Researcher: How does a small helical binder cover exposed leucine and aromatic side chains while also accommodating the lysines and polar backbone beside them? That is the problem at this site on a bacterial putative zinc ribbon domain-containing protein.

The target sequence is: MGKFDNFCQSCGMPMEKDPGNGGTNTDGSKSQKYCSYCYQEGTFKDSFTRPSEMVAFVKTKLKEMNYGPLKRWFYTSHISQLERWKK

The starting minibinder, 92 residues long, is: SPEHRAEANQFINEAREIIKKFKEMIATRNLEALEYARDLLRKIIDYVKSFRAKQSRRGMRRIVRTLSRLLDTLNRVLDRIKEVIAELKAAQ

Co-folded model of the target and the binder:
Amino acid sequence: MGKFDNFCQSCGMPMEKDPGNGGTNTDGSKSQKYCSYCYQEGTFKDSFTRPSEMVAFVKTKLKEMNYGPLKRWFYTSHISQLERWKK
Amino acid sequence: SPEHRAEANQFINEAREIIKKFKEMIATRNLEALEYARDLLRKIIDYVKSFRAKQSRRGMRRIVRTLSRLLDTLNRVLDRIKEVIAELKAAQ
């Protein structure tokens, strides 16, 4: 089990908080790695190619939820270490 | 700018919330939780230092002084966590 296995390996949200209970793989089964906001039918919904793009996107969403800059950093600081962004 | 000041004040308020939570964690005297808290607080301290440097470059002198006092408090909390961890390990 990896260090961040409990989080979406794309956007970093807790998998347990995903109302869709995981994204969908190509065969229609639920992904154990990627949340329903990020992943559908075996592909990512967004066109991001770098973790910095996902970090910026998530920070924007957190700001809309009235999270301040410390919390926005805290909840996005691990994104670059997630499986989608490792190369 | 008023936006930069509001951002910094929100950051300071969030840091104060975090300090309160760490102090509450110390009172639980749960070794595993405190070891996690120690590592997390080190990362938070580093980020607060970076944020303070940004406010310094913006000329936000009052904010920088407040952040410096917060850093002093964060470091004292980190020291206390280390002390309690050592006490708990010695008692095992």

Modeller: The binder presents its first two helices to a helical stretch of the target carrying L70, K71, W73 and F74, and to nearby loops. Every structure and outcome here is computed by prediction, not measured.

Researcher: The first candidate is Y47I, in binder helix 2, where the tyrosine lies against target L70 and W73. Does it improve predicted binding?

Modeller: Yes, by a large margin, and it is carried forward. I47 keeps the W73 contact, and binder I44 now reaches target F74. The smaller side chain may let the helix settle against the aromatic patch.

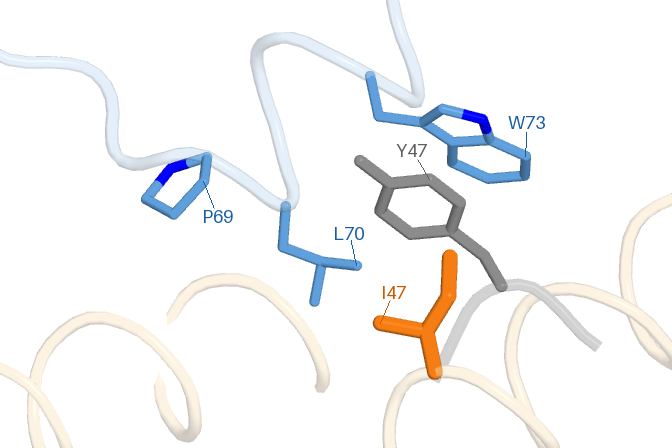
Y47I near target P69, L70 and W73, with the old side chain gray, the new one orange and target residues blue. Only one of the repeated predictions is pictured each time, with dashes for its possible hydrogen bonds; a bond that most other predictions lack is treated as absent in the text.

Researcher: Binder L40, also in helix 2, touches target W73 and F74. Where does L40V land relative to the best design so far?

Modeller: On par in the prediction, so leucine stays. Valine reaches both rings too, which suggests some freedom in size here.

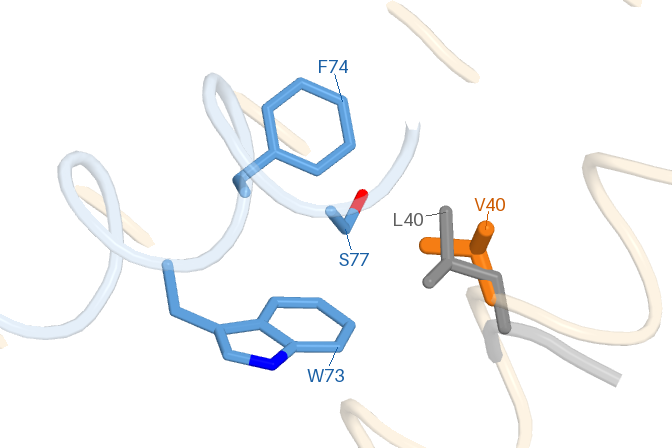
L40V with target W73, F74 and S77.

Researcher: In helix 1, I18 rests against target L70 and F74. What happens if we go with I18M?

Modeller: Predicted binding gets weaker. Methionine keeps those partners and adds K71, while binder Q10 and F11 pick up target G68 and P69. However, binder E17 and F22 lose their packing against target K71 and F74 respectively. The longer chain probably disturbs how its neighbours sit.

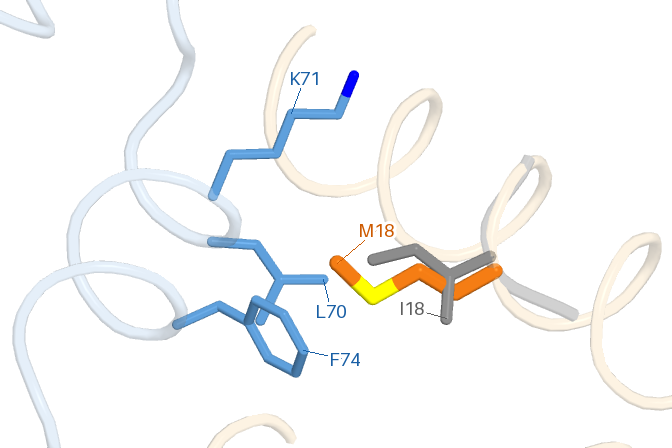
I18M with target L70, K71 and F74, the old binder overlaid on the new pose.

Researcher: Y36 in helix 2 contacts target K3 and F4 and hydrogen-bonds to S77. Does Y36E strengthen or weaken the complex?

Modeller: It weakens the modelled complex. Glutamate forms a salt bridge with K3 but gives up F4 and S77. A charge pair that competes with water is probably poor compensation for the ring's broad surface.

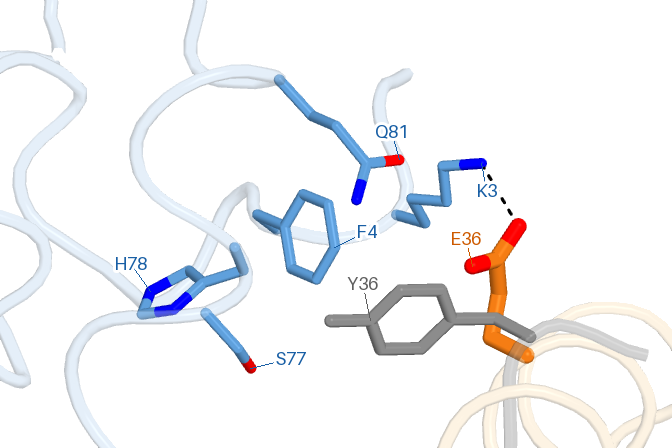
Y36E with target K3, F4, S77, H78 and Q81.

Researcher: Back to the leucine beside target W73 and F74: does L40M improve binding?

Modeller: No, it is predicted to be roughly neutral and isn't kept. Methionine touches both rings and also target S77, but that extra reach seems to add little.

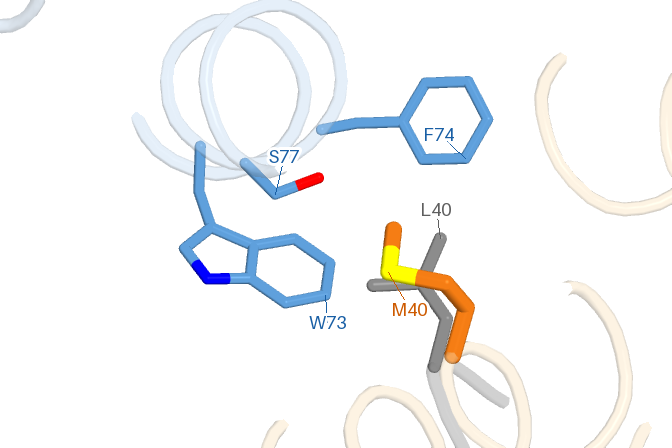
L40M with target W73, F74 and S77.

Researcher: L40E puts a charge beside those same rings. Where does that candidate land?

Modeller: Below the best design so far in predicted binding. Glutamate hydrogen-bonds to target S77 but loses both aromatic contacts. Since valine and methionine keep them and are tolerated, nonpolar coverage appears to be this position's job.

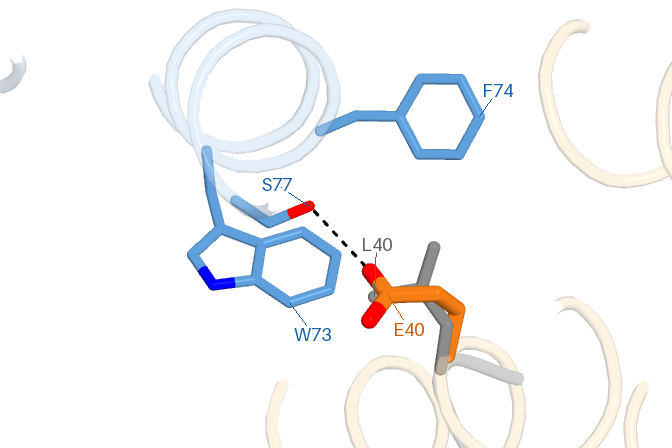
L40E with target W73, F74 and S77.

Researcher: Binder I47 leans on target W73. What happens with I47Q?

Modeller: Binding is expected to weaken. Glutamine still meets W73, but binder L40 loses that ring, and E17 and F22 lose their packing against target K71 and F74. A polar amide may suit this greasy surface poorly, with effects that spread across both helices.

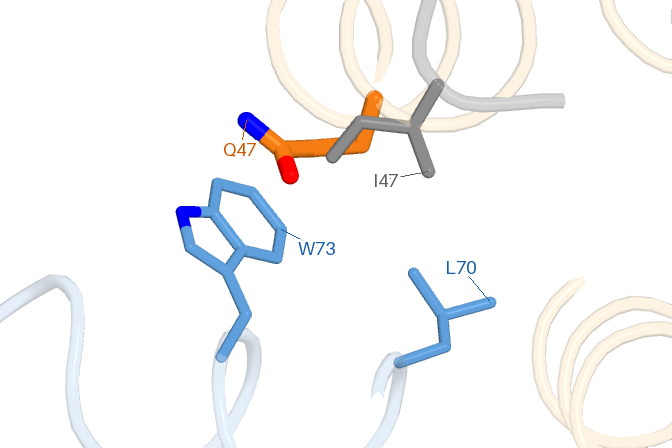
I47Q with target L70 and W73.

Researcher: A turn away, I44 touches target W73 and F74. Does I44V strengthen or weaken the complex?

Modeller: It strengthens it in the prediction, so I44V joins Y47I. Valine, one carbon smaller, touches only W73. The contacts don't explain the gain, though relief of crowding is possible.

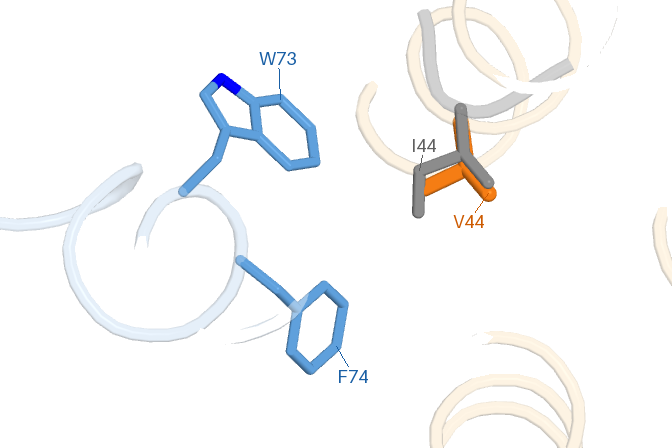
I44V with target W73 and F74.

Researcher: E14 in helix 1 lies against target G68, L70 and K71, hydrogen-bonding to the backbone of G68 and K71. Does E14I improve binding?

Modeller: No, it makes predicted binding worse. The binder adopts a different pose, with I14 against target F74, Y75 and H78. Backbone amides at the start of a helix often welcome a carboxylate, and isoleucine cannot accept their hydrogen bonds, so the mutation probably removes an anchor.

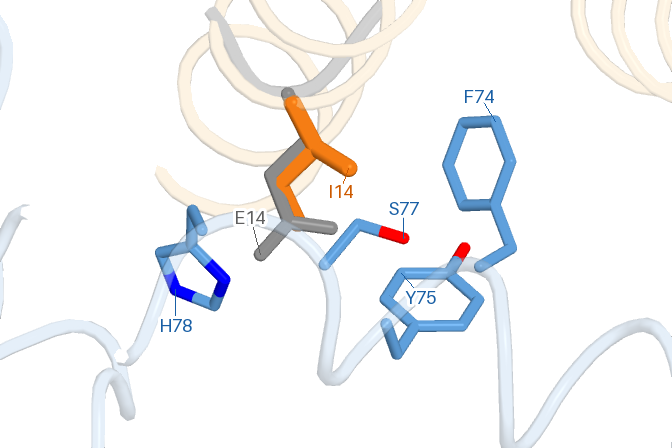
E14I with target F74, Y75, S77 and H78, the old binder overlaid on the new pose.

Researcher: F11, on the same helix, contacts target L70. Where does F11V land?

Modeller: Below the best design so far, as modelled. Valine touches target P69 instead, and binder Q10 gains contact with G68. Valine may be too short to cover L70.

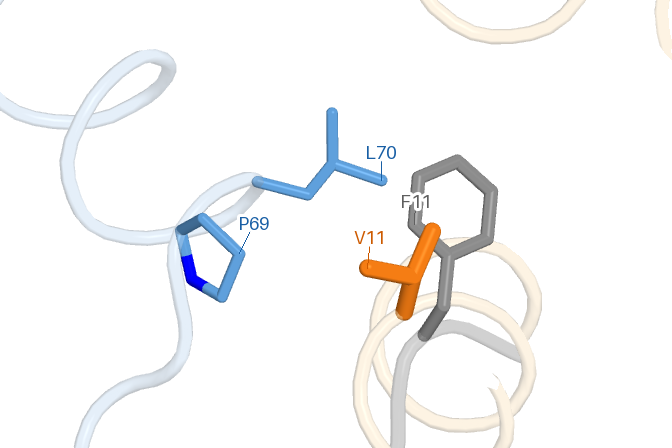
F11V with target P69 and L70.

Researcher: What happens with Y36D, replacing the tyrosine that meets target K3, F4 and S77?

Modeller: Computed binding gets weaker. Like glutamate, aspartate pairs with K3 and loses F4 and S77. Neither length of acidic side chain seems able to stand in for the ring.

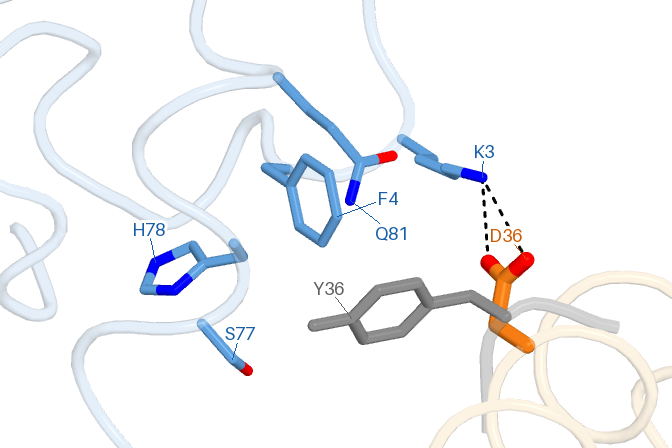
Y36D with target K3, F4, S77, H78 and Q81.

Researcher: A33 in helix 2 only grazes target K3. Does A33I strengthen or weaken the complex?

Modeller: It strengthens the predicted complex and is carried forward with Y47I and I44V. Isoleucine makes fuller contact with K3. Lysine has a long hydrocarbon stem beneath its charge, which a larger nonpolar neighbour can plausibly cover.

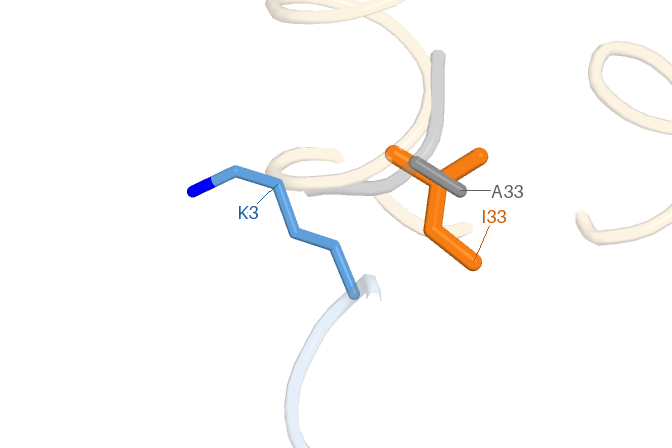
A33I with target K3.

Researcher: In this updated design, Y36 touches target K3 and F4. Does Y36T improve binding?

Modeller: No, predicted binding is worse. Threonine keeps K3 but loses F4, and the salt bridge from binder E32 to K3 disappears. Glutamate, aspartate and threonine all miss F4, which points to that contact as a reason to keep tyrosine.

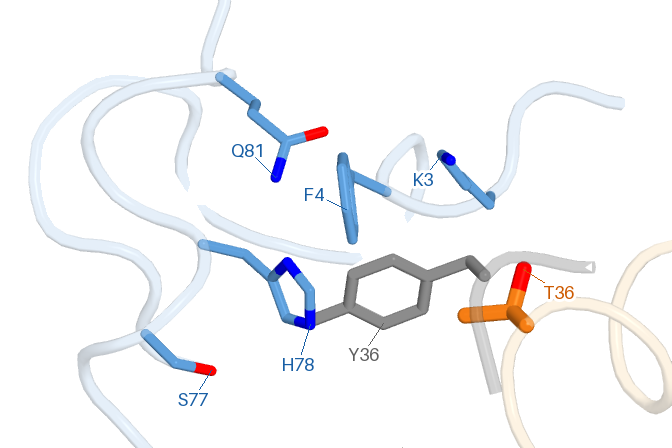
Y36T with target K3, F4, S77, H78 and Q81.

Researcher: E14D shortens the side chain that bonds to the target backbone at G68 and K71. Where does it land?

Modeller: On par in the prediction, so glutamate stays. Aspartate loses those hydrogen bonds but lies against K71 and forms a salt bridge with it. One polar attachment apparently substitutes for another.

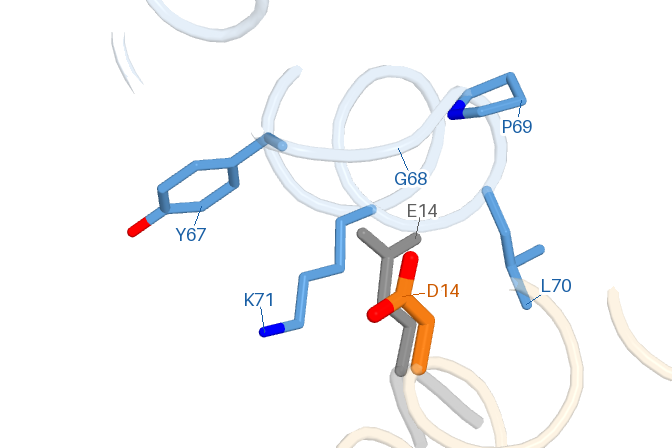
E14D with target Y67, G68, P69, L70 and K71.

Researcher: What happens if F11L replaces the ring that touches target L70?

Modeller: Predicted binding is roughly unchanged, and phenylalanine stays. Leucine only brushes L70, but binder I47 now contacts it. That shared coverage may be why leucine is tolerated where valine is not.

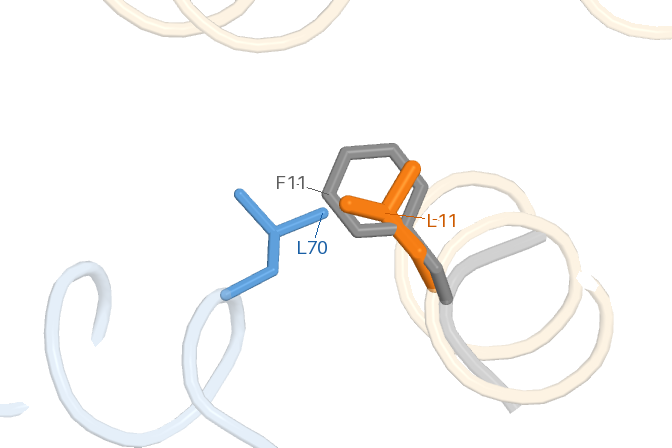
F11L with target L70.

Researcher: Q10 in helix 1 hydrogen-bonds to the backbone of target N66. Does Q10N strengthen or weaken the complex?

Modeller: Neither, as modelled, so it isn't kept. Asparagine loses that bond and just skims target G68. Binder E14 gains a hydrogen bond to the target backbone at L70, while E32 loses its salt bridge with target K3. The N66 bond seems dispensable, or at least replaceable.

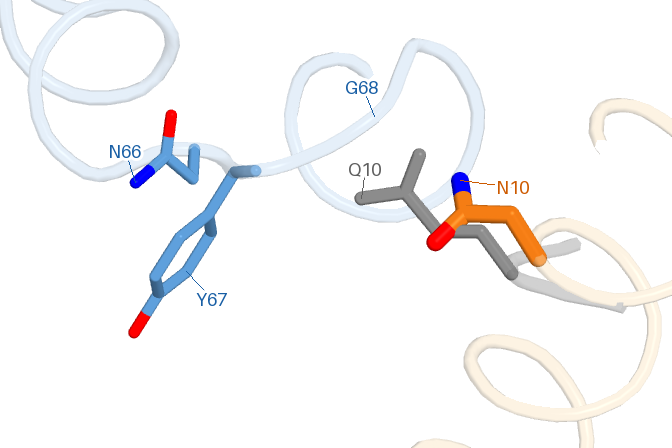
Q10N with target N66, Y67 and G68.

Researcher: Returning to the isoleucine against target L70 and F74, does I18W improve binding?

Modeller: No, it makes predicted binding far worse. Tryptophan touches both, but the binder shifts. Its E7 and Q10 gain contacts around target N66 to P69, while E17 loses its packing against target K71, and K21 and F22 come away from target F74. The bulky ring probably props that end of the helix off the surface.

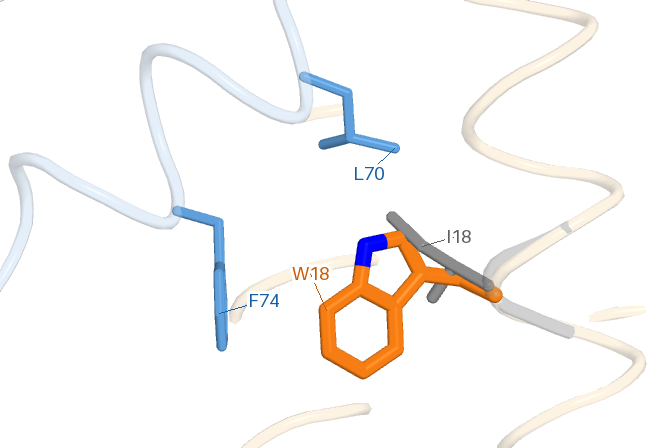
I18W with target L70 and F74, the old binder overlaid on the new pose.

Researcher: E14M replaces the glutamate nestled against target G68, L70 and K71. Where does that candidate land?

Modeller: Far below the best design so far in predicted binding. Its placement is too uncertain to assign contacts. With isoleucine also unfavorable and aspartate tolerated, loss of the carboxylate is the likely cause.

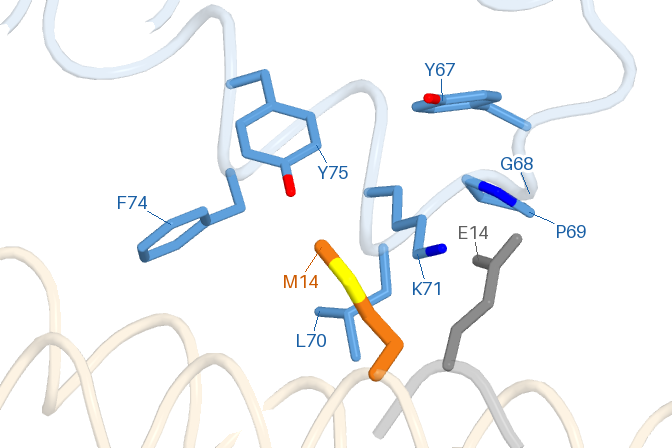
E14M with target Y67 through K71, F74 and Y75.

Researcher: Which design comes out best overall?

Modeller: Y47I+I44V+A33I, which has a confidently modelled interface and is predicted to bind far better than the start.

Its sequence is: SPEHRAEANQFINEAREIIKKFKEMIATRNLEILEYARDLLRKVIDIVKSFRAKQSRRGMRRIVRTLSRLLDTLNRVLDRIKEVIAELKAAQ

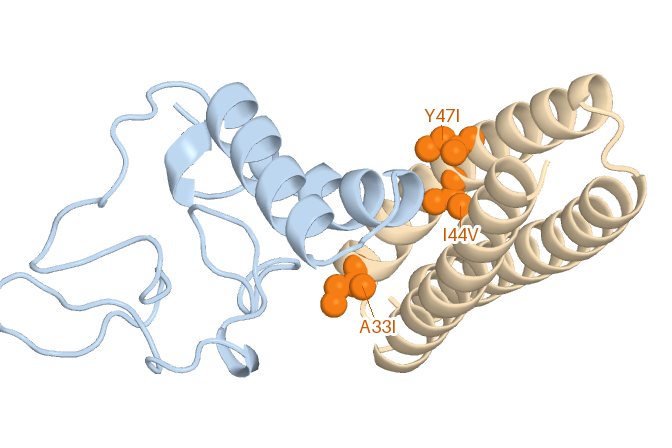
The whole final complex, with the target pale blue, the binder pale orange and the side chains changed by Y47I+I44V+A33I as orange spheres.

Researcher: So what does this target want from a binder?

Modeller: The predictions favor moderately sized nonpolar side chains over target L70, W73 and F74. On binder helix 2, that means isoleucine at 47, valine at 44, and leucine, valine or methionine at 40. On helix 1, it means isoleucine at 18 and phenylalanine or leucine at 11. Binder K21, F22 and K43 also touch this patch, though no candidate tests them.

Where the target's helix begins, around G68 to K71, they favor an acidic residue at binder position 14. Near target K3 and F4, they favor tyrosine at 36 and isoleucine at 33.

They argue against nonpolar replacements at 14, longer or bulkier side chains at 18, valine at 11, glutamate at 40, tyrosine or glutamine at 47, and small polar or acidic residues at 36. At 36 and 40 especially, avoid giving up contact with the target's aromatic rings to gain a salt bridge or hydrogen bond, since each such trade lowers predicted binding.